# Reading a Minibinder Interface, Edit by Edit

Our target is a recombinase family protein from Nocardia, or possibly one domain of it.

Target sequence: MSYAFTCIPLAYGYVRTDLVAPQRLAETVARLTAAAADHGHELATVFYEDSPQSAALPEAFAELTIECRRSGAHTVFTLPGHLGGMAIPRICLLDFLAARGNAHVWELSS

Starting minibinder, 72 residues: SKSPKEKKKILKKLREELNSPENEAYSPSAKKKLIRILEKIFEDEDFDFEGLGLTKEEIAFLDFVRDLYVKQ

The two are predicted to dock like this:
């Protein structure tokens, strides 16, 4: 339970590292941080999905979901396409995050 | 605990997602197969899809959907 006068909701980021050129990763994180701030959130950390095909539920996405439930963060900032192209379709990942993490996704515009 | 109406809505969304041209995770034939199996899972939560020649990815997806939407 946070104190009222400076309580800024935490948020997380989610990045598929296979979809971002290494030299653009810092810029990508900066964009997620700015987007979170624009929506009134502090971006606490970014979960990096390095091996999206290693398991049914992508490992970083699973860890993100657990952390959202634990911390009470309810918004995840990500980029278009980063929840797609995996064995579990995007709509299922969103529903899983809602049901198990009590959180939803905000996708930045391209 | 999901109602038949909710299950039908979810199945419709899954069908649309799998049939999206942007979905590159599965071949067109795999998509058709998965949709038929999904229909059976939504009718019978214990539908056995073992022995259907499914890939590890297909099994993982079907188990995930059953656990998330069909079983309590």
């Amino acid at each position: 339970m946070s104190y009222a006068f400076t309580c800024i909701p935490l948020a997380y980021g989610y990045v598929r590292t296979d979809l971002v050129a290494p030299q653009r990763l810092a810029e990508t994180v900066a964009r997620l941080t700015a987007a979170a701030a624009d929506h009134g959130h502090e971006l606490a950390t970014v979960f990096y999905e390095d091996s999206p095909q290693s398991a049914a539920l992508p490992e970083a996405f699973a860890e993100l979901t657990i952390e959202c439930r634990r911390s009470g963060a309810h918004t995840v900032f990500t980029l278009p396409g980063h929840l797609g192209g995996m064995a579990i379709p995007r709509i299922c990942l969103l529903d899983f995050l809602a049901a198990r993490g009590n959180a939803h996704v905000w996708e930045l515009s391209s | 605990s999901k109602s038949p109406k909710e299950k039908k809505k979810i199945l419709k969304k899954l069908r649309e997602e799998l049939n999206s041209p942007e979905n590159e995770a599965y071949s067109p034939s795999a998509k058709k197969k998965l949709i038929r199996i999904l229909e059976k899972i939504f009718e019978d939560e214990d539908f056995d899809f073992e022995g259907l020649g499914l890939t590890k990815e297909e099994i993982a997806f079907l188990d995930f959907v059953r656990d998330l939407y069909v079983k309590q």

The target's site comprises a loop from Gly84 to Pro89, the helical stretch from Arg90 to Arg100, and another loop around Ala55 and Leu57. Every structure and outcome here is computed, and none is measured.

Each design edits the best binder so far, which we call the parent sequence.

## Design 1

Binder Tyr69, in helix 3, lies against target Asp95 and hydrogen-bonds to it. Gain, loss or no change in predicted affinity from tyrosine 69 to isoleucine?

Result: A large loss. The binder can no longer be placed reliably on the target. Isoleucine lacks both ring and hydroxyl, and either could matter.

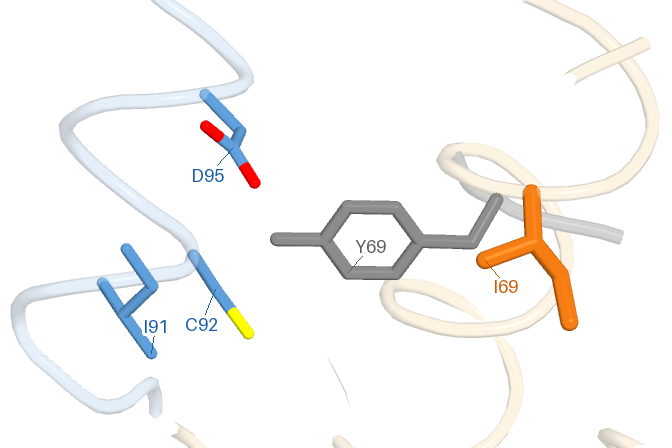
Tyrosine 69 to isoleucine near target Ile91, Cys92 and Asp95, with the old side chain gray, the new one orange and the target's residues blue. Dashes in these pictures mark polar contacts in a single prediction; only those that persist from model to model count as bonds in the text.

## Design 2

Binder Leu68 touches target Asp95 and Phe96, beside Tyr69's hydrogen bond. Can you tell me whether leucine 68 to alanine, with tyrosine 69 to phenylalanine, improves affinity?

Result: No, predicted affinity drops sharply. Again no trustworthy bound arrangement emerges. Nonpolar bulk and a hydroxyl disappear together, so we cannot divide the blame.

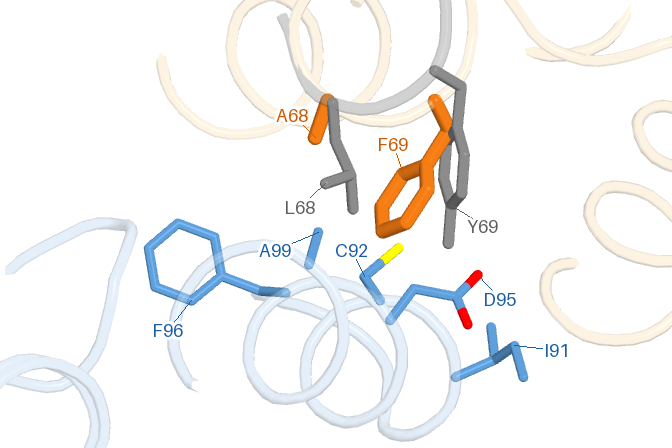
Leucine 68 to alanine and tyrosine 69 to phenylalanine, near target Cys92, Asp95 and Phe96.

## Design 3

Binder Phe64, in helix 3, sits against target Leu57, Ile88, Cys92 and Phe96. Would you rate phenylalanine 64 to tryptophan as positive, negative or null for predicted affinity?

Result: Strongly negative, most likely. Tryptophan trades target Cys92 for Leu93, while binder Phe61 reaches target Ile88 and binder Glu57 leaves target Ala87. The larger ring probably fits this hydrophobic patch less well.

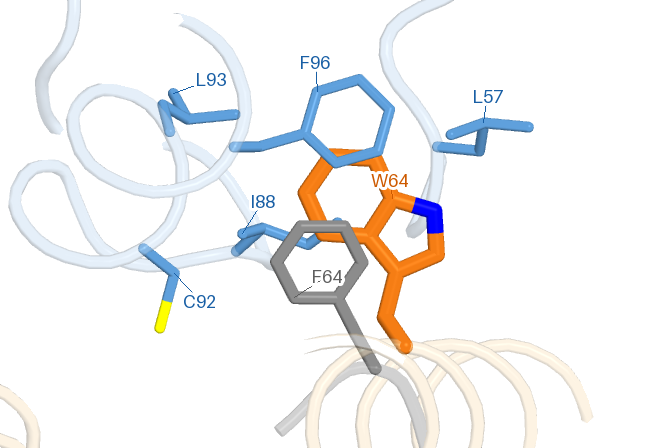
Phenylalanine 64 to tryptophan among target Leu57, Ile88, Cys92, Leu93 and Phe96.

## Design 4

Return to binder Leu68, resting on target Asp95 and Phe96. Does leucine 68 to methionine make the binder stick better?

Result: No, predicted binding stays roughly level, and we keep leucine. Methionine touches the same residues, plausibly because its size and nonpolar character are similar.

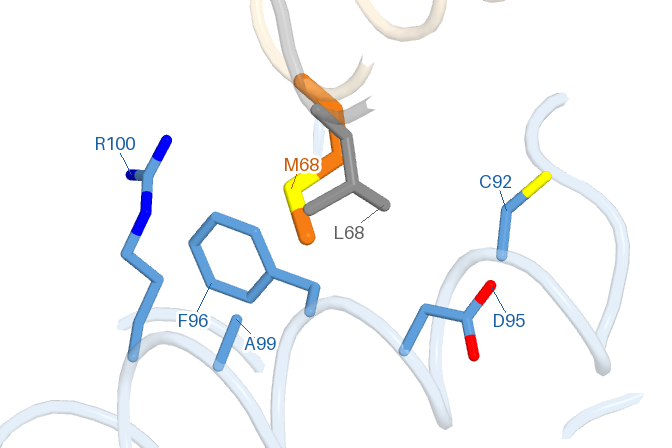
Leucine 68 to methionine near target Asp95 and Phe96.

## Design 5

Binder Lys13, in helix 1, touches target Ile91, while binder Ala25, in a loop, grazes target Gly85 and Met86. Do lysine 13 to arginine and alanine 25 to proline push predicted affinity up or down?

Result: Up, and both edits enter the parent sequence. Arg13 forms a salt bridge with target Asp95, and Pro25 settles against target Met86. Charge pairing and a stiffer, better-packed loop could each contribute.

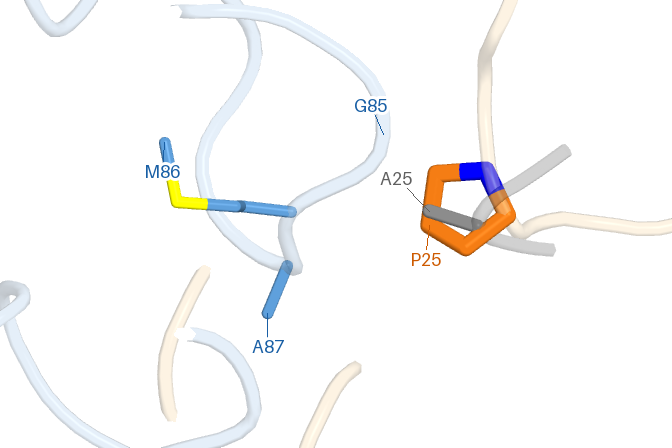
Alanine 25 to proline beside target Gly85, Met86 and Ala87.

## Design 6

Binder Ala60, in helix 3, now rests on target Ala55. Is the alanine 60 to glycine variant a stronger or weaker binder than the parent sequence?

Result: Stronger, by prediction, and we carry it forward. Gly60 only brushes target Ala56, but binder Tyr69 gains contact with target Cys92. Glycine usually costs helix stability, though here losing a methyl group may let the helix seat better.

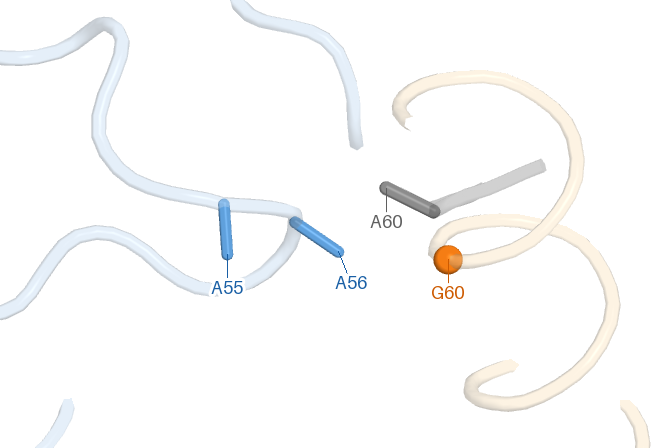
Alanine 60 to glycine near target Ala55 and Ala56.

## Design 7

Tyr26, in the binder's loop, leans on target Ala87 and hydrogen-bonds to its backbone. Gain, loss or no change from tyrosine 26 to phenylalanine?

Result: A large predicted loss. The ring still touches Ala87, but the hydrogen bond is gone. Because only the hydroxyl is removed, that bond looks important.

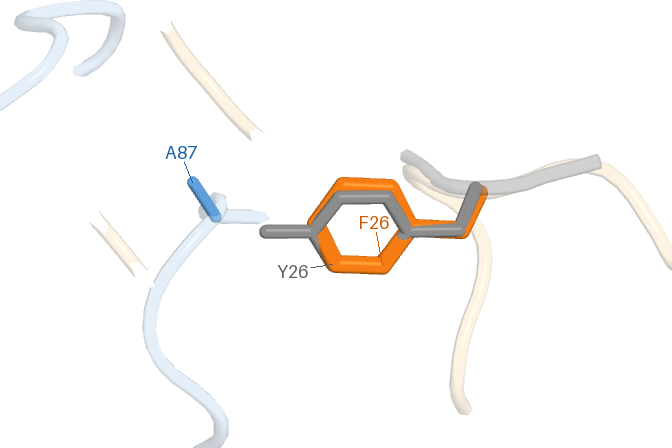
Tyrosine 26 to phenylalanine beside target Ala87.

## Design 8

Binder Leu68 still contacts target Asp95 and Phe96. Who can tell me whether leucine 68 to phenylalanine improves affinity?

Result: Yes, predicted affinity improves, and Phe68 joins the parent sequence. It keeps those contacts and adds target Ala99 and Arg100, while binder Arg13 picks up target Ile91. A broad ring seems to cover this target helix better than leucine or methionine does.

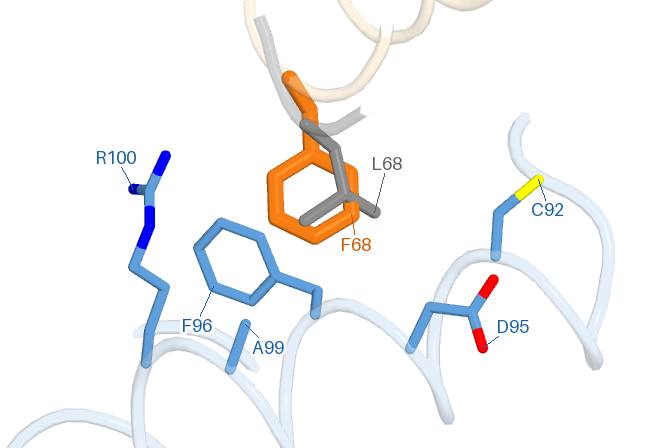
Leucine 68 to phenylalanine near target Asp95, Phe96, Ala99 and Arg100.

## Design 9

Binder Glu57, in helix 3, lies against target Ala87. Is glutamate 57 to proline positive, negative or null for predicted affinity?

Result: Null, most likely, so glutamate stays. Proline scarcely reaches Ala87, suggesting that this particular contact contributes little.

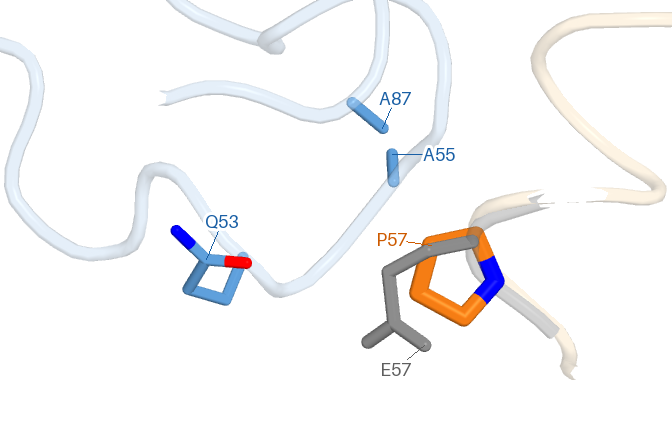
Glutamate 57 to proline near target Gln53, Ala55 and Ala87.

## Design 10

The backbone of Asn23, in the binder's loop, hydrogen-bonds to the backbone of target Gly85. In your view, does asparagine 23 to proline tighten binding?

Result: No, modelled binding is about the same, and the edit is set aside. The bond survives, presumably because it uses the binder's carbonyl, which proline retains.

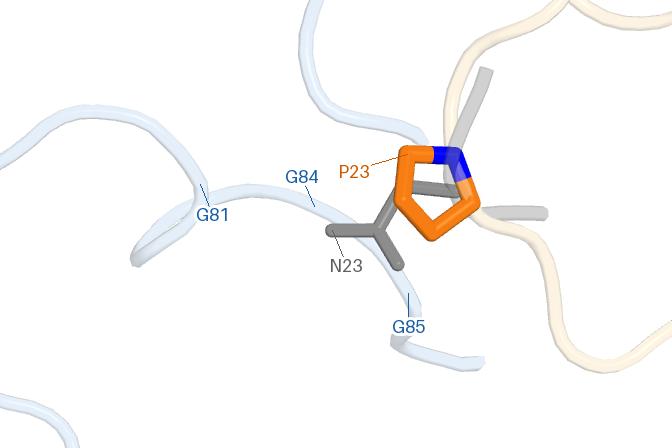
Asparagine 23 to proline near target Gly81, Gly84 and Gly85.

## Design 11

Binder Arg15, in helix 1, has no consistent partner on the target. Does arginine 15 to lysine move predicted affinity up or down?

Result: Neither direction, it seems, and the parent sequence stands. Lysine also makes no lasting contact, so this charge-preserving swap probably goes unnoticed at the interface.

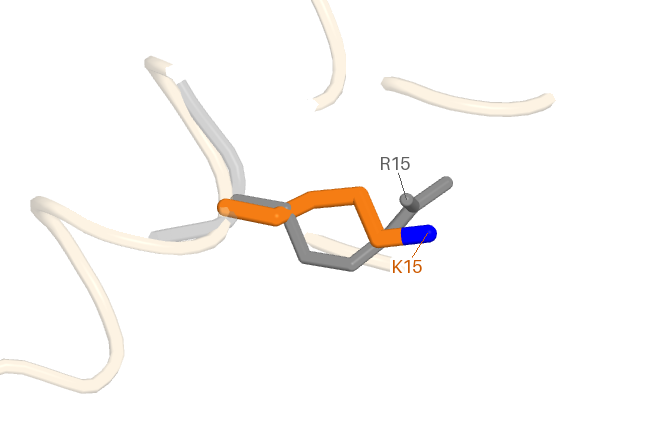
Arginine 15 to lysine, with no target residue close enough to draw.

## Design 12

Binder Tyr26 hydrogen-bonds to target Ala87, and binder Lys56, in helix 3, touches target Ala55. With tyrosine 26 to threonine and lysine 56 to phenylalanine, is the binder stronger or weaker than the parent sequence?

Result: Weaker, as computed. Neither new residue holds a target contact. Threonine is probably too short to place its hydroxyl where tyrosine does, although either edit could contribute to the loss.

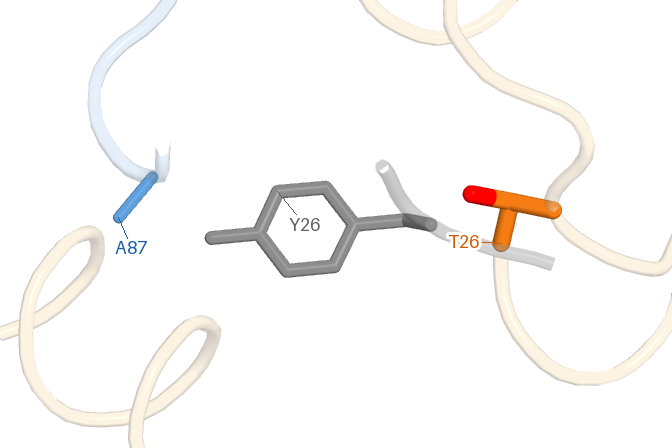
Tyrosine 26 to threonine near target Ala87.

## Design 13

Binder Asn23 has its backbone bond to target Gly85, while its loop neighbor Glu24 has no regular target contact. Gain, loss or no change from asparagine 23 to proline with glutamate 24 to threonine?

Result: A predicted gain, and both edits are kept. Pro23 preserves the bond and Thr24 skims Gly85. Binder Glu17 now hydrogen-bonds to the backbone of target Ile91, and binder Glu22 meets target Arg90. Proline alone is neutral, so Thr24 appears responsible, by itself or with proline, perhaps by reshaping the loop.

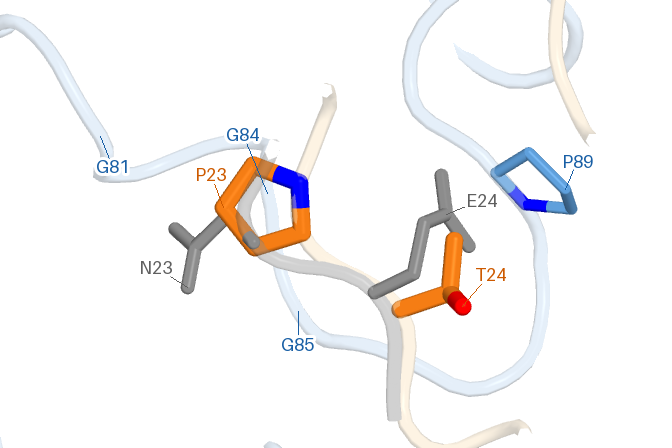
Asparagine 23 to proline and glutamate 24 to threonine, near target Gly84, Gly85 and Pro89.

## Design 14

Binder Phe64 contacts target Ile88, Cys92 and Phe96, while binder Tyr69 touches target Cys92 and hydrogen-bonds to Asp95. Would you say that phenylalanine 64 to leucine, with tyrosine 69 to isoleucine, improves affinity?

Result: No, predicted affinity falls steeply. Leu64 touches only target Leu57 and Ile88, and Ile69 keeps its neighbors but cannot make the hydrogen bond. Despite new contacts from binder helix 1, the Arg13 salt bridge, Glu22 contact and Pro23 bond vanish too. Losing both rings may shift the whole binder.

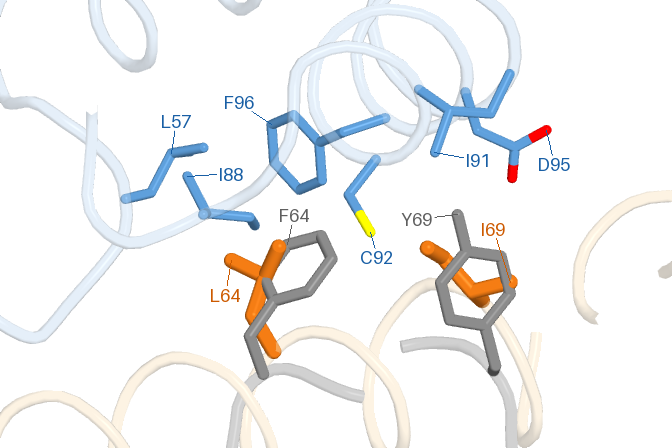
Phenylalanine 64 to leucine and tyrosine 69 to isoleucine, near target Leu57, Ile88, Cys92, Asp95 and Phe96.

## Design 15

Consider binder Tyr26 again, bonded to the backbone of target Ala87. How do you rate tyrosine 26 to asparagine for predicted affinity: positive, negative or null?

Result: Strongly negative, most likely. Asn26 makes no stable target contact, and the binder also loses its Glu17 and Pro23 hydrogen bonds and its Glu22 contact. Polarity without tyrosine's reach seems insufficient to anchor the loop.

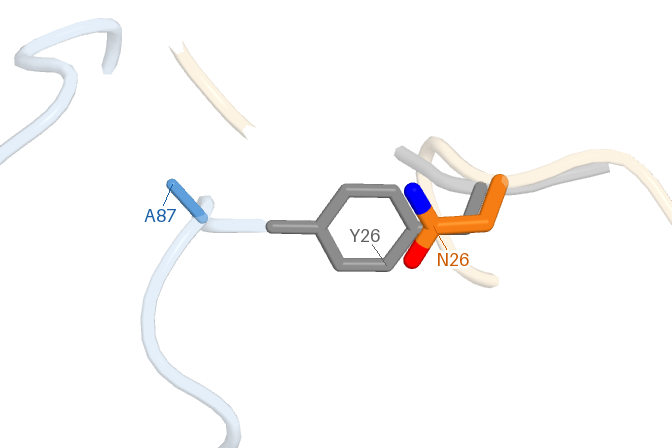
Tyrosine 26 to asparagine near target Ala87.

## Design 16

Binder Phe61, in helix 3, presses against target Pro89. Does phenylalanine 61 to glutamate make the binder stick better?

Result: No, predicted binding is far worse. There is no dependable complex to inspect, but placing a charge against nonpolar proline is probably costly.

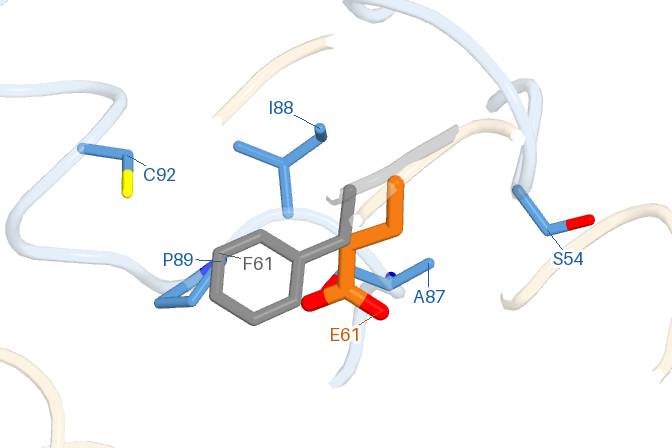
Phenylalanine 61 to glutamate near target Ala87, Ile88 and Pro89.

## Design 17

Glu22, in the binder's loop, touches target Arg90, and binder Phe64 covers target Ile88, Cys92 and Phe96. Which way do glutamate 22 to aspartate and phenylalanine 64 to leucine push predicted affinity?

Result: Far down. The shorter Asp22 loses Arg90, Leu64 reaches only target Leu57 and Ile88, and binder Glu17 loses its hydrogen bond. Both designs containing Leu64 fare badly, which casts suspicion on it, but neither isolates it.

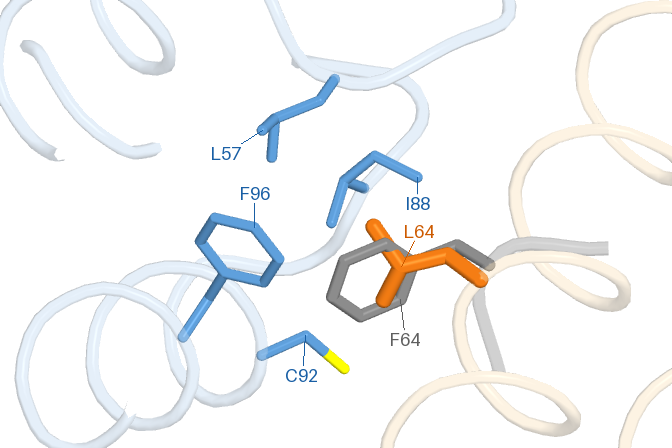
Phenylalanine 64 to leucine among target Leu57, Ile88, Cys92 and Phe96.

## Design 18

Binder Phe61 rests on target Pro89, and binder Phe64 on target Ile88, Cys92 and Phe96. Do phenylalanine 61 to isoleucine and phenylalanine 64 to tryptophan give a stronger or weaker binder than the parent sequence?

Result: Weaker, by prediction. Ile61 leaves Pro89 for target Ala55, Ala87 and Ile88, while Trp64 keeps the old contacts and adds target Leu57. Binder Arg13 and Glu22 lose target Ile91 and Arg90, respectively. Touching more residues locally apparently does not ensure a better overall fit.

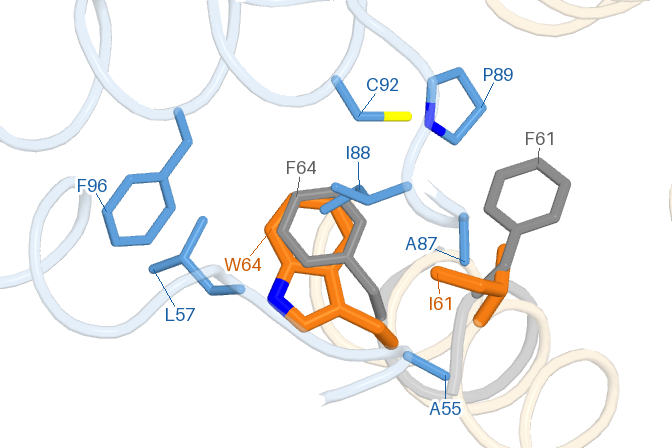
Phenylalanine 61 to isoleucine and phenylalanine 64 to tryptophan, near target Leu57, Ile88, Pro89 and Phe96.

## What this target asks of a binder

Design 13 is the best overall, predicted to bind far better than the start. It carries Arg13, Pro23, Thr24, Pro25, Gly60 and Phe68.

Final sequence: SKSPKEKKKILKRLREELNSPEPTPYSPSAKKKLIRILEKIFEDEDFDFEGLGLTKEEIGFLDFVRDFYVKQ

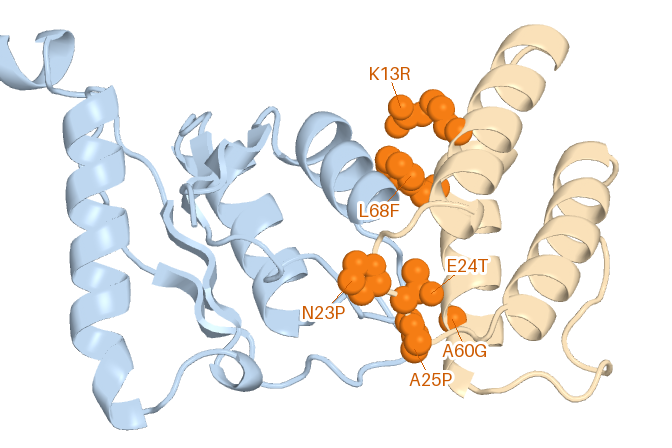
The whole final complex, with the target pale blue, the binder pale orange and side chains that differ from the start as orange spheres.

The predictions favor an aromatic face on binder helix 3. Phe61 meets target Pro89, Phe64 fits against target Ile88, Cys92 and Phe96, and Phe68 extends to target Ala99 and Arg100. Nearby, glycine is preferred to alanine at binder position 60.

They also favor well-placed polar groups. Binder Tyr26 needs both its length and its hydroxyl to bond to the backbone of target Ala87. Binder Tyr69 and Arg13 engage target Asp95, while binder Glu17 and Pro23 bond to the target backbone at Ile91 and Gly85.

The swaps tried at binder positions 15 and 57 matter little. The predictions argue against replacing either interface tyrosine, putting a negative charge at 61, or enlarging Phe64 to tryptophan, and probably against shrinking it to leucine as well.